Q: The target is a Cro/CI family transcriptional regulator from Burkholderiales, possibly a single domain of it, and the binder is an antibody Fv.

Target sequence: MEKLLAYLNSLQKAPRQRFVERCNTSEAYLRKAISKGQRLGESLCIKVDRESGGAVRCEDLRPDVDWAYLRDAPLPQAMQEVAHG

Starting binder: VH: QVQLQESGPGLVKPSETLSLTCTVSGYSISSYELWGWIRQPPGKGLEWIGSIEYSGSTYYNPSLKTRVTISVDTSKNQFSLKLSSVTAADTAVYYCARLDFEESAVTDDLYLLVDIWGQGTMVTVSS VL: QSALTQPPSASGSPGQSVTISCTGTSSDVGDLDFVSWYQQHPGKAPKLMIYEVSKRPSGVPDRFSGSKSGNTASLTVSGLQAEDEADYYCSSRKGFLTYVFGGGTKLTVL

Predicted structure:
């Protein structure tokens, strides 16, 4: 959560607005969660990781989730056929 | 104790702008909650107007969006509503409100709850 | 844009149970857990009674309960008392941080 606070504070107003919009969240909610030590939902963690370009990782936000297992698992065969595009 | 108090003219002429202010006491408006407006025509149901977060981002009822402006003045610990081009249909009790976030356990979507209501102020639109 | 439909009225005798419905779509009720219920006595501001479909804020008696089935949320008031006579509104999300109230139900205690 400290990394998320630092990341938000590093952005100017317009990039920060775009970041929270792309995460489907609001700046007020993220700052509330940081201030109160609330855990973010897993889907929001993924969006923050992706939209920050990895500056804030899922592991930084939710160390209790086995993200390494998900990253190391092979894609399902049906998705492998679709994802080759 | 957090208190919200509406103030403004109780009578507004048709086609003019309705303007209300909500004064927040016992709590900083620069907090993480949202600050909003809800109205209720006499004898009718509640209608959400919109809300503002302290950063200045606004979220408006689409049916009112073209006529509504909500703003915040952090130096006075106040937020305000302006509703332009009023008609008799805009006659209502207007509530200011503090809204808090809720997050879905299933979808991670956000929504707001009204956790504190103001007293309400009657605004009549009449010639 | 009536997204949430409530019966205009409901009634019951003291000690009985009354259920008030709130019907929407899958996108505002069925797939979400965001339905809230507000009680409003005449001349007063509304009060939150139920949030997240079935949760009660501190200070709300357990005779107020909420549930959901499909696209319909329900508020049940058991052990009906005279002070329960009020208007009841459901609310839910309409879009990103945008909201709608139901039309309201006038509960009469006979």

Where do the two meet?

A: The site spans helices and loops, including N24, T25, A28, Y29, K32 and the region from G41 to L44. Target residues have no prefix, while H: and L: mark the binder's heavy and light chains, each numbered sequentially. None of these binders has been made or assayed; all structures and outcomes are computed.

Q: Each trial is compared with the baseline, the best design so far. The first edit is H:S57L, at a CDR-H2 serine that only grazes Q17. Good or bad for binding?

A: Neither, by the prediction. Leucine also just brushes Q17, so the larger side chain seems to find little to grip. The starting design stays the baseline.

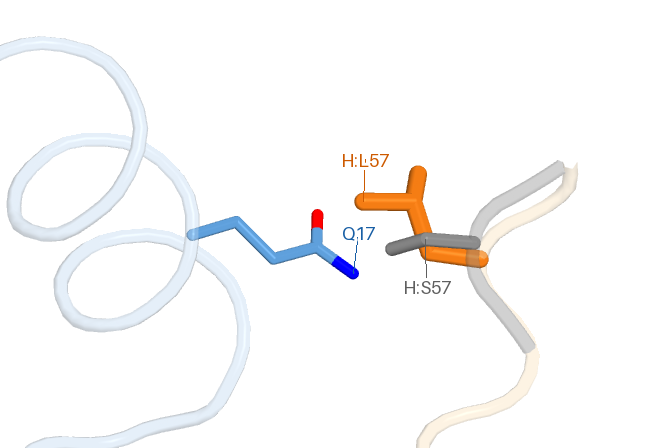
H:S57L beside Q17, with the old side chain in gray, the new one in orange and target residues in blue. Only one of the repeated predictions is pictured each time, with dashes for its possible hydrogen bonds; the description keeps to bonds found in a majority of the models.

Q: H:E53, in CDR-H2, rests against A28 and hydrogen-bonds to its backbone. Compared with the baseline, does H:E53M improve binding?

A: No, predicted binding declines. The variant cannot be placed reliably on the target, so its contacts are unknown. Methionine has no carboxylate, and losing that backbone bond is a plausible cost.

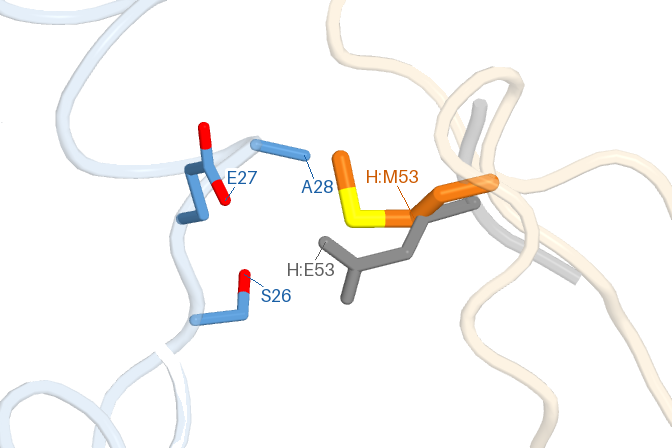
H:E53M near S26, E27 and A28, with the variant overlaid on the earlier design's pose.

Q: H:S55 lies at the fringe of K13 and E27, and L:F96, in CDR-L3, sits against N24 and T25. Does H:S55T+L:F96Y bind better or worse than the baseline?

A: Better in the model, and both edits enter the baseline. H:T55 presses on E27, while L:Y96 meets E21 and N24 and hydrogen-bonds to the T25 backbone. Elsewhere, H:Y32 gains a hydrogen bond to S35, H:S57 gains one to Q17, and H:L110 reaches S26. The added methyl and hydroxyl could each help, but this trial cannot separate them.

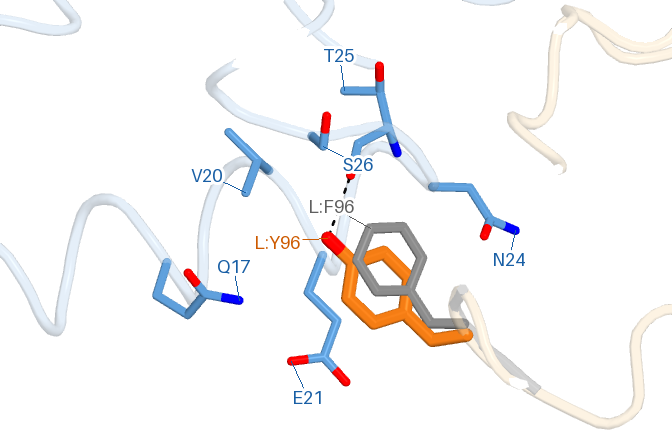
L:F96Y near E21, N24 and T25, with the old binder overlaid on the new pose.

Q: In CDR-H3, H:D109 touches and hydrogen-bonds to N24 and forms a salt bridge with K47. Is H:D109G good or bad for binding?

A: Good, the prediction says, and it is carried forward. Glycine hardly reaches N24, but neighbouring H:D108 takes over the bonds to N24 and K47, giving up its packing on G41 and S43 and its bond to the S43 backbone. H:E102 gains a hydrogen bond to Q38. Glycine's flexibility may let the loop settle so that one aspartate serves where two were crowded.

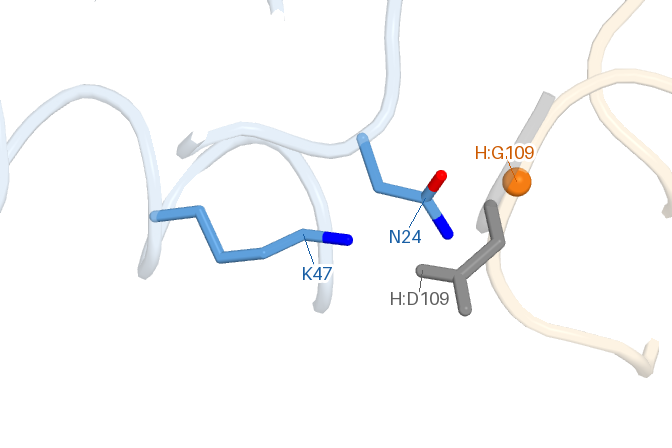
H:D109G with N24 and K47.

Q: H:D108 now hydrogen-bonds to N24 and S43 and pairs with the charge of K47. Does H:D108N improve on the baseline?

A: No, computed binding declines. Asparagine hydrogen-bonds to S43 and K47 and lies against the lysine, but the salt bridge and N24 bond are gone, and H:E103 loses touch with L40. Since the two side chains are similar in size, the negative charge is probably what matters.

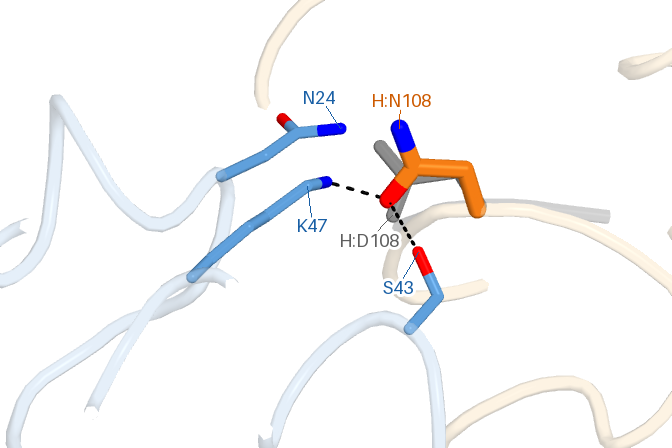
H:D108N with N24, S43 and K47.

Q: H:E103, also in CDR-H3, nestles against Y29, L40 and L44, hydrogen-bonding to Y29 and the G41 backbone. Would an H:E103L variant bind better or worse?

A: Worse; predicted binding drops sharply. Leucine still touches Y29 and L44 but makes neither hydrogen bond. Three other CDR-H3 hydrogen bonds, to K32, Q38 and N24, also go, although H:E53 picks up its bond to the A28 backbone. Despite the hydrophobic neighbours, this spot appears to need a polar tip that anchors the loop.

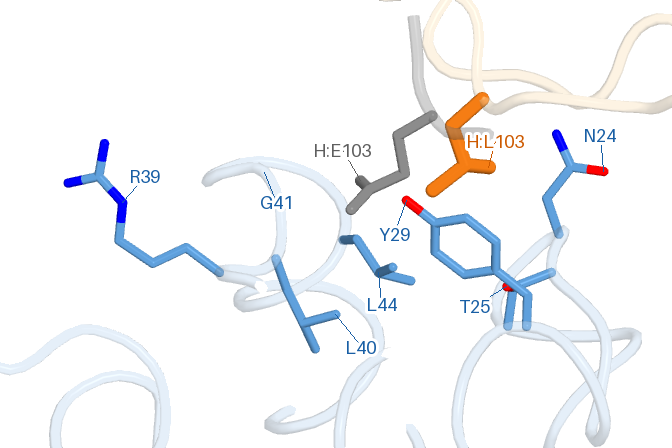
H:E103L among Y29, L40, G41 and L44.

Q: H:E103Y replaces the same glutamate, with its bonds to Y29 and G41. Good or bad?

A: Very bad, as modelled. No trustworthy pose emerges, so there are no contacts to read. Tyrosine can hydrogen-bond, but its bulky neutral ring is presumably a poor substitute for a carboxylate on a flexible stem.

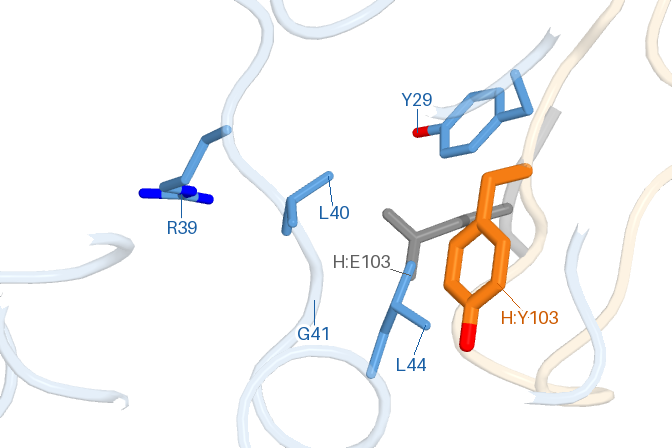
H:E103Y with Y29, L40, G41 and L44.

Q: L:Y96 leans on E21 and bonds to the T25 backbone. Is binding improved over the baseline with L:Y96N?

A: No, predicted binding is on a par, and tyrosine stays. Asparagine holds no consistent target contact, and the hydrogen bonds from H:E53 to S26 and from H:D108 to S43 disappear. The contacts do not explain why these losses cost so little.

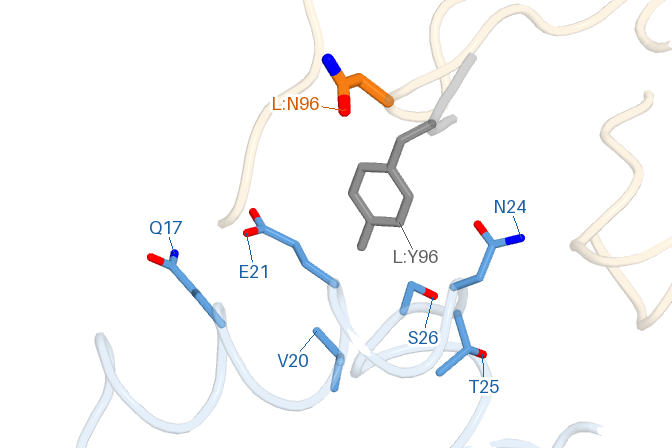
L:Y96N near E21, N24 and T25.

Q: H:F101, in CDR-H3, lies against A28 and Y29, with its backbone bonded to K32, and L:Y96 touches E21 and T25. Does H:F101Y+L:Y96R bind better or worse?

A: Worse; modelled binding drops. H:Y101 keeps those contacts, adds packing on S26, and hydrogen-bonds to S26 and the Y29 backbone. L:R96 reproduces the tyrosine's contacts. Burying a hydroxyl or a charge may cost more than the new bonds return, but neither edit can be blamed alone.

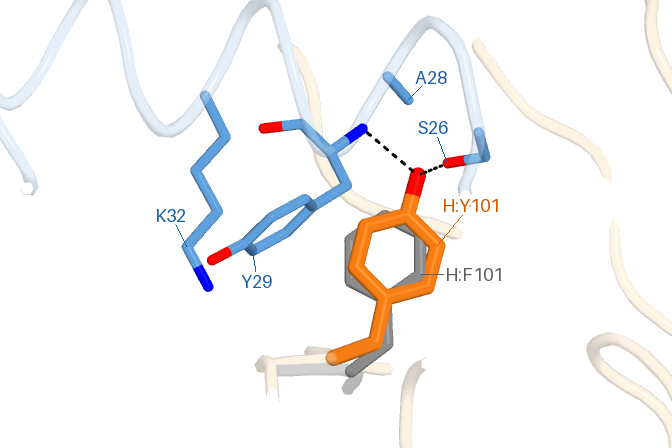
H:F101Y with S26, A28, Y29 and K32.

Q: H:Y54 touches A28, and H:L110, in CDR-H3, sits on T25 and Y29. Good or bad for binding: H:Y54V+H:L110I?

A: Bad, by the prediction. H:V54 makes no lasting contact, while H:I110 keeps T25 and Y29 and, like H:F101, reaches S26. H:Y32 lets go of S35, and H:E53 loses its S26 bond and ends up near the negative E27. Lost aromatic packing, charge repulsion or isoleucine's branching could each contribute.

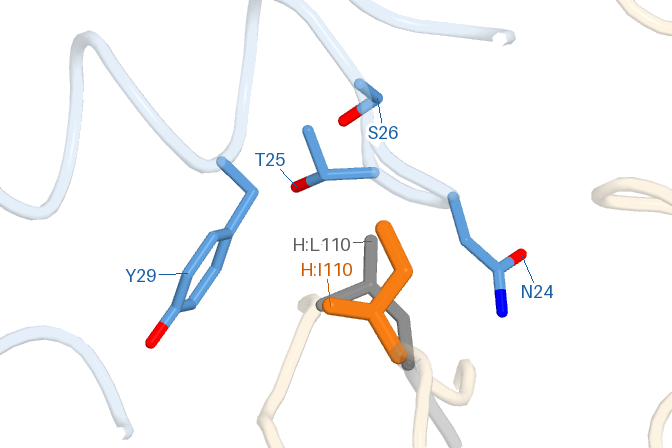
H:L110I with T25, S26 and Y29.

Q: Back at L:Y96, with its E21 contact and T25 backbone bond, does L:Y96T improve on the baseline?

A: No, computed binding is about level, so the baseline stands. Threonine has no stable contact with the target, and H:E53 again loses its S26 bond. Together with the asparagine trial, this suggests that the tyrosine's contacts are dispensable.

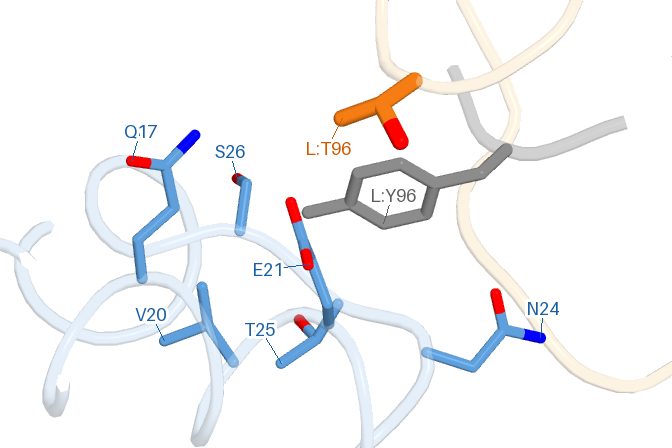
L:Y96T near E21, N24 and T25.

Q: H:Y54F removes the hydroxyl from the ring that rests on A28. Better or worse than the baseline?

A: Neither; binding is expected to be about the same, and the edit is not kept. Phenylalanine stays on A28 and also touches R31, so the hydroxyl seems to add little.

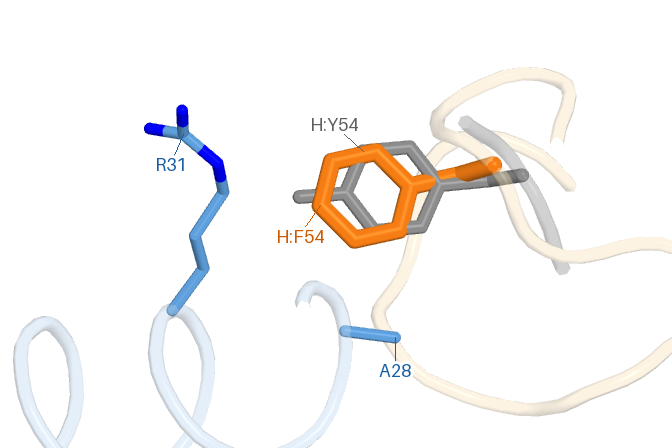
H:Y54F with A28 and R31.

Q: In CDR-H1, H:Y32 spreads across R31, K32 and S35 and hydrogen-bonds to S35. Is H:Y32V good or bad?

A: Bad for predicted binding. Valine retains only the K32 contact. It is probably too short to cover the surface that the ring spans, and it has no hydroxyl to offer S35.

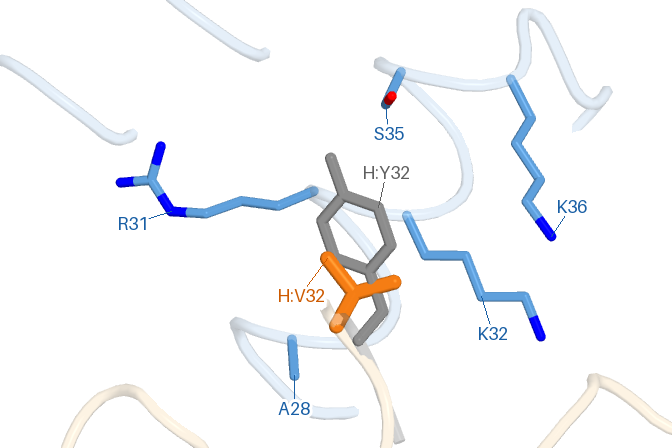
H:Y32V with R31, K32 and S35.

Q: H:L110 rests on T25 and Y29. Compared with the baseline, does H:L110M improve binding?

A: Yes, predicted binding improves greatly, and the edit joins the baseline. Methionine touches the same two residues, but its surroundings shift. H:F101 moves from A28 onto T25 and S26, and L:R93 gains a hydrogen bond to N24. H:Y32 loses its packing on S35, and H:D100 its salt bridge with K32. A flexible, unbranched chain may allow a closer fit, though these trades alone do not explain so large a gain.

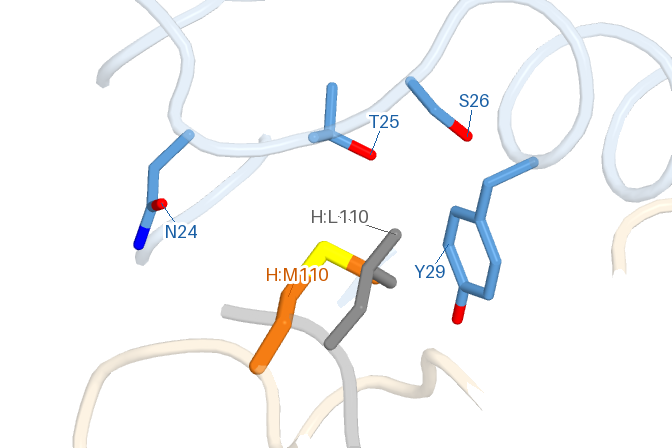
H:L110M with N24, T25, S26 and Y29.

Q: With H:F101 now lying on T25 and S26, does H:F101L bind better or worse?

A: Worse; computed binding drops. The leucine's backbone bonds to K32, but the packing on T25 and S26 is lost, as is the bond from L:R93 to N24. Hydrophobicity alone seems insufficient without the broad, flat ring.

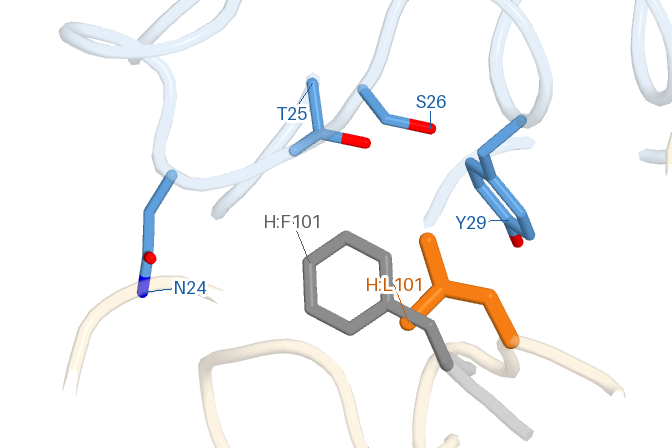
H:F101L near N24, T25, S26 and Y29.

Q: And H:F101N, replacing that same ring on T25 and S26: good or bad?

A: Very bad, according to the model. Asparagine hydrogen-bonds to S26 and its backbone to K32, but the ring's packing and the L:R93 bond to N24 again vanish. A small polar group apparently cannot make up for the lost nonpolar surface.

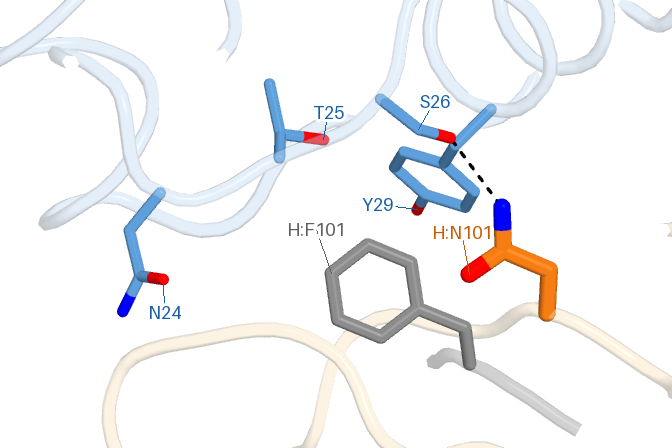
H:F101N near N24, T25, S26 and Y29.

Q: H:E103 bonds to Y29 and G41 and touches L40 and L44, while L:R93, in CDR-L3, bonds to N24. Does H:E103T+L:R93L improve on the baseline?

A: No, predicted binding declines steeply. H:T103 only touches Y29, and L:L93 has no regular partner. Nearby packing reshuffles: H:M110 trades Y29 for N24, H:F101 trades T25 for Y29, and H:Y54 leaves A28. Earlier trials make the lost glutamate a likely cause, but the arginine's share is unknown.

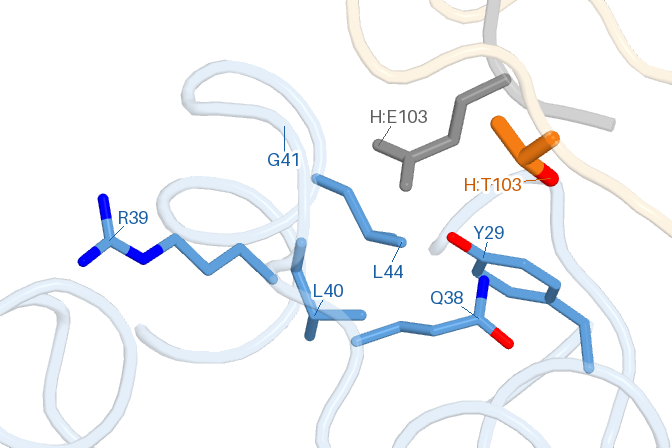
H:E103T with Y29, L40, G41 and L44.

Q: H:E53 sits against A28 and bonds to its backbone. Would an H:E53R variant bind better or worse?

A: Much worse, as computed, and with no dependable pose to inspect. Arginine is longer, reverses the charge and donates hydrogen bonds where glutamate accepts them, so it is unlikely to preserve the A28 bond.

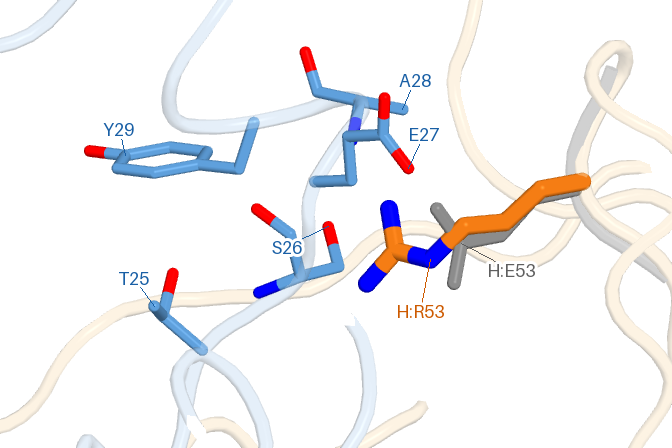
H:E53R near S26, E27 and A28, with the variant overlaid on the earlier design's pose.

Q: Which design is best overall?

A: The one carrying H:S55T+H:D109G+H:L110M+L:F96Y. It is predicted to bind far better than the start, and its interface is modelled with confidence.

Final binder: VH: QVQLQESGPGLVKPSETLSLTCTVSGYSISSYELWGWIRQPPGKGLEWIGSIEYTGSTYYNPSLKTRVTISVDTSKNQFSLKLSSVTAADTAVYYCARLDFEESAVTDGMYLLVDIWGQGTMVTVSS VL: QSALTQPPSASGSPGQSVTISCTGTSSDVGDLDFVSWYQQHPGKAPKLMIYEVSKRPSGVPDRFSGSKSGNTASLTVSGLQAEDEADYYCSSRKGYLTYVFGGGTKLTVL

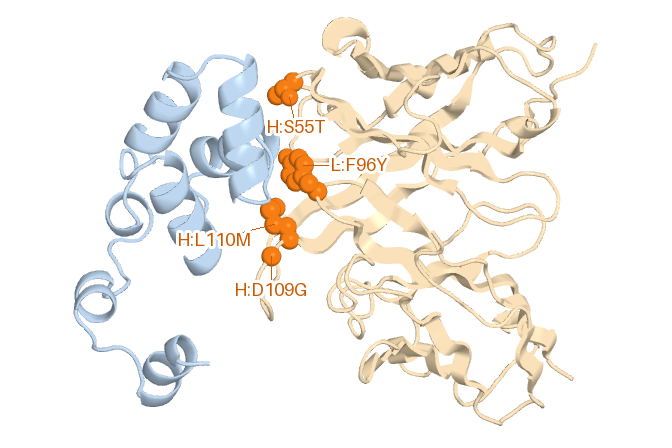
The whole final complex, with the target in pale blue, the binder in pale orange and side chains that differ from the start as orange spheres.

Q: What does this target want from a binder?

A: The predictions favor three well-placed carboxylates: H:E103 at Y29 and the G41 backbone, H:E53 at the A28 backbone, and H:D108 at S43 and K47. More acid is not automatically better, since glycine is preferred to aspartate at H:109.

They also favor closely fitted packing around T25, S26 and Y29, with methionine at H:110 and phenylalanine at H:101, plus tyrosine over valine at H:32, beside K32. Other positions look more forgiving: H:54 takes tyrosine or phenylalanine, H:57 serine or leucine, and L:96 tyrosine, asparagine or threonine. Threonine at H:55 is supported only as part of a pair.

The predictions argue against replacing either anchoring glutamate, neutralizing H:D108, or shrinking the rings at H:32 and H:101. They also discourage judging an edit by its new hydrogen bonds, since both variants that bond to S26 from H:101 are expected to bind worse.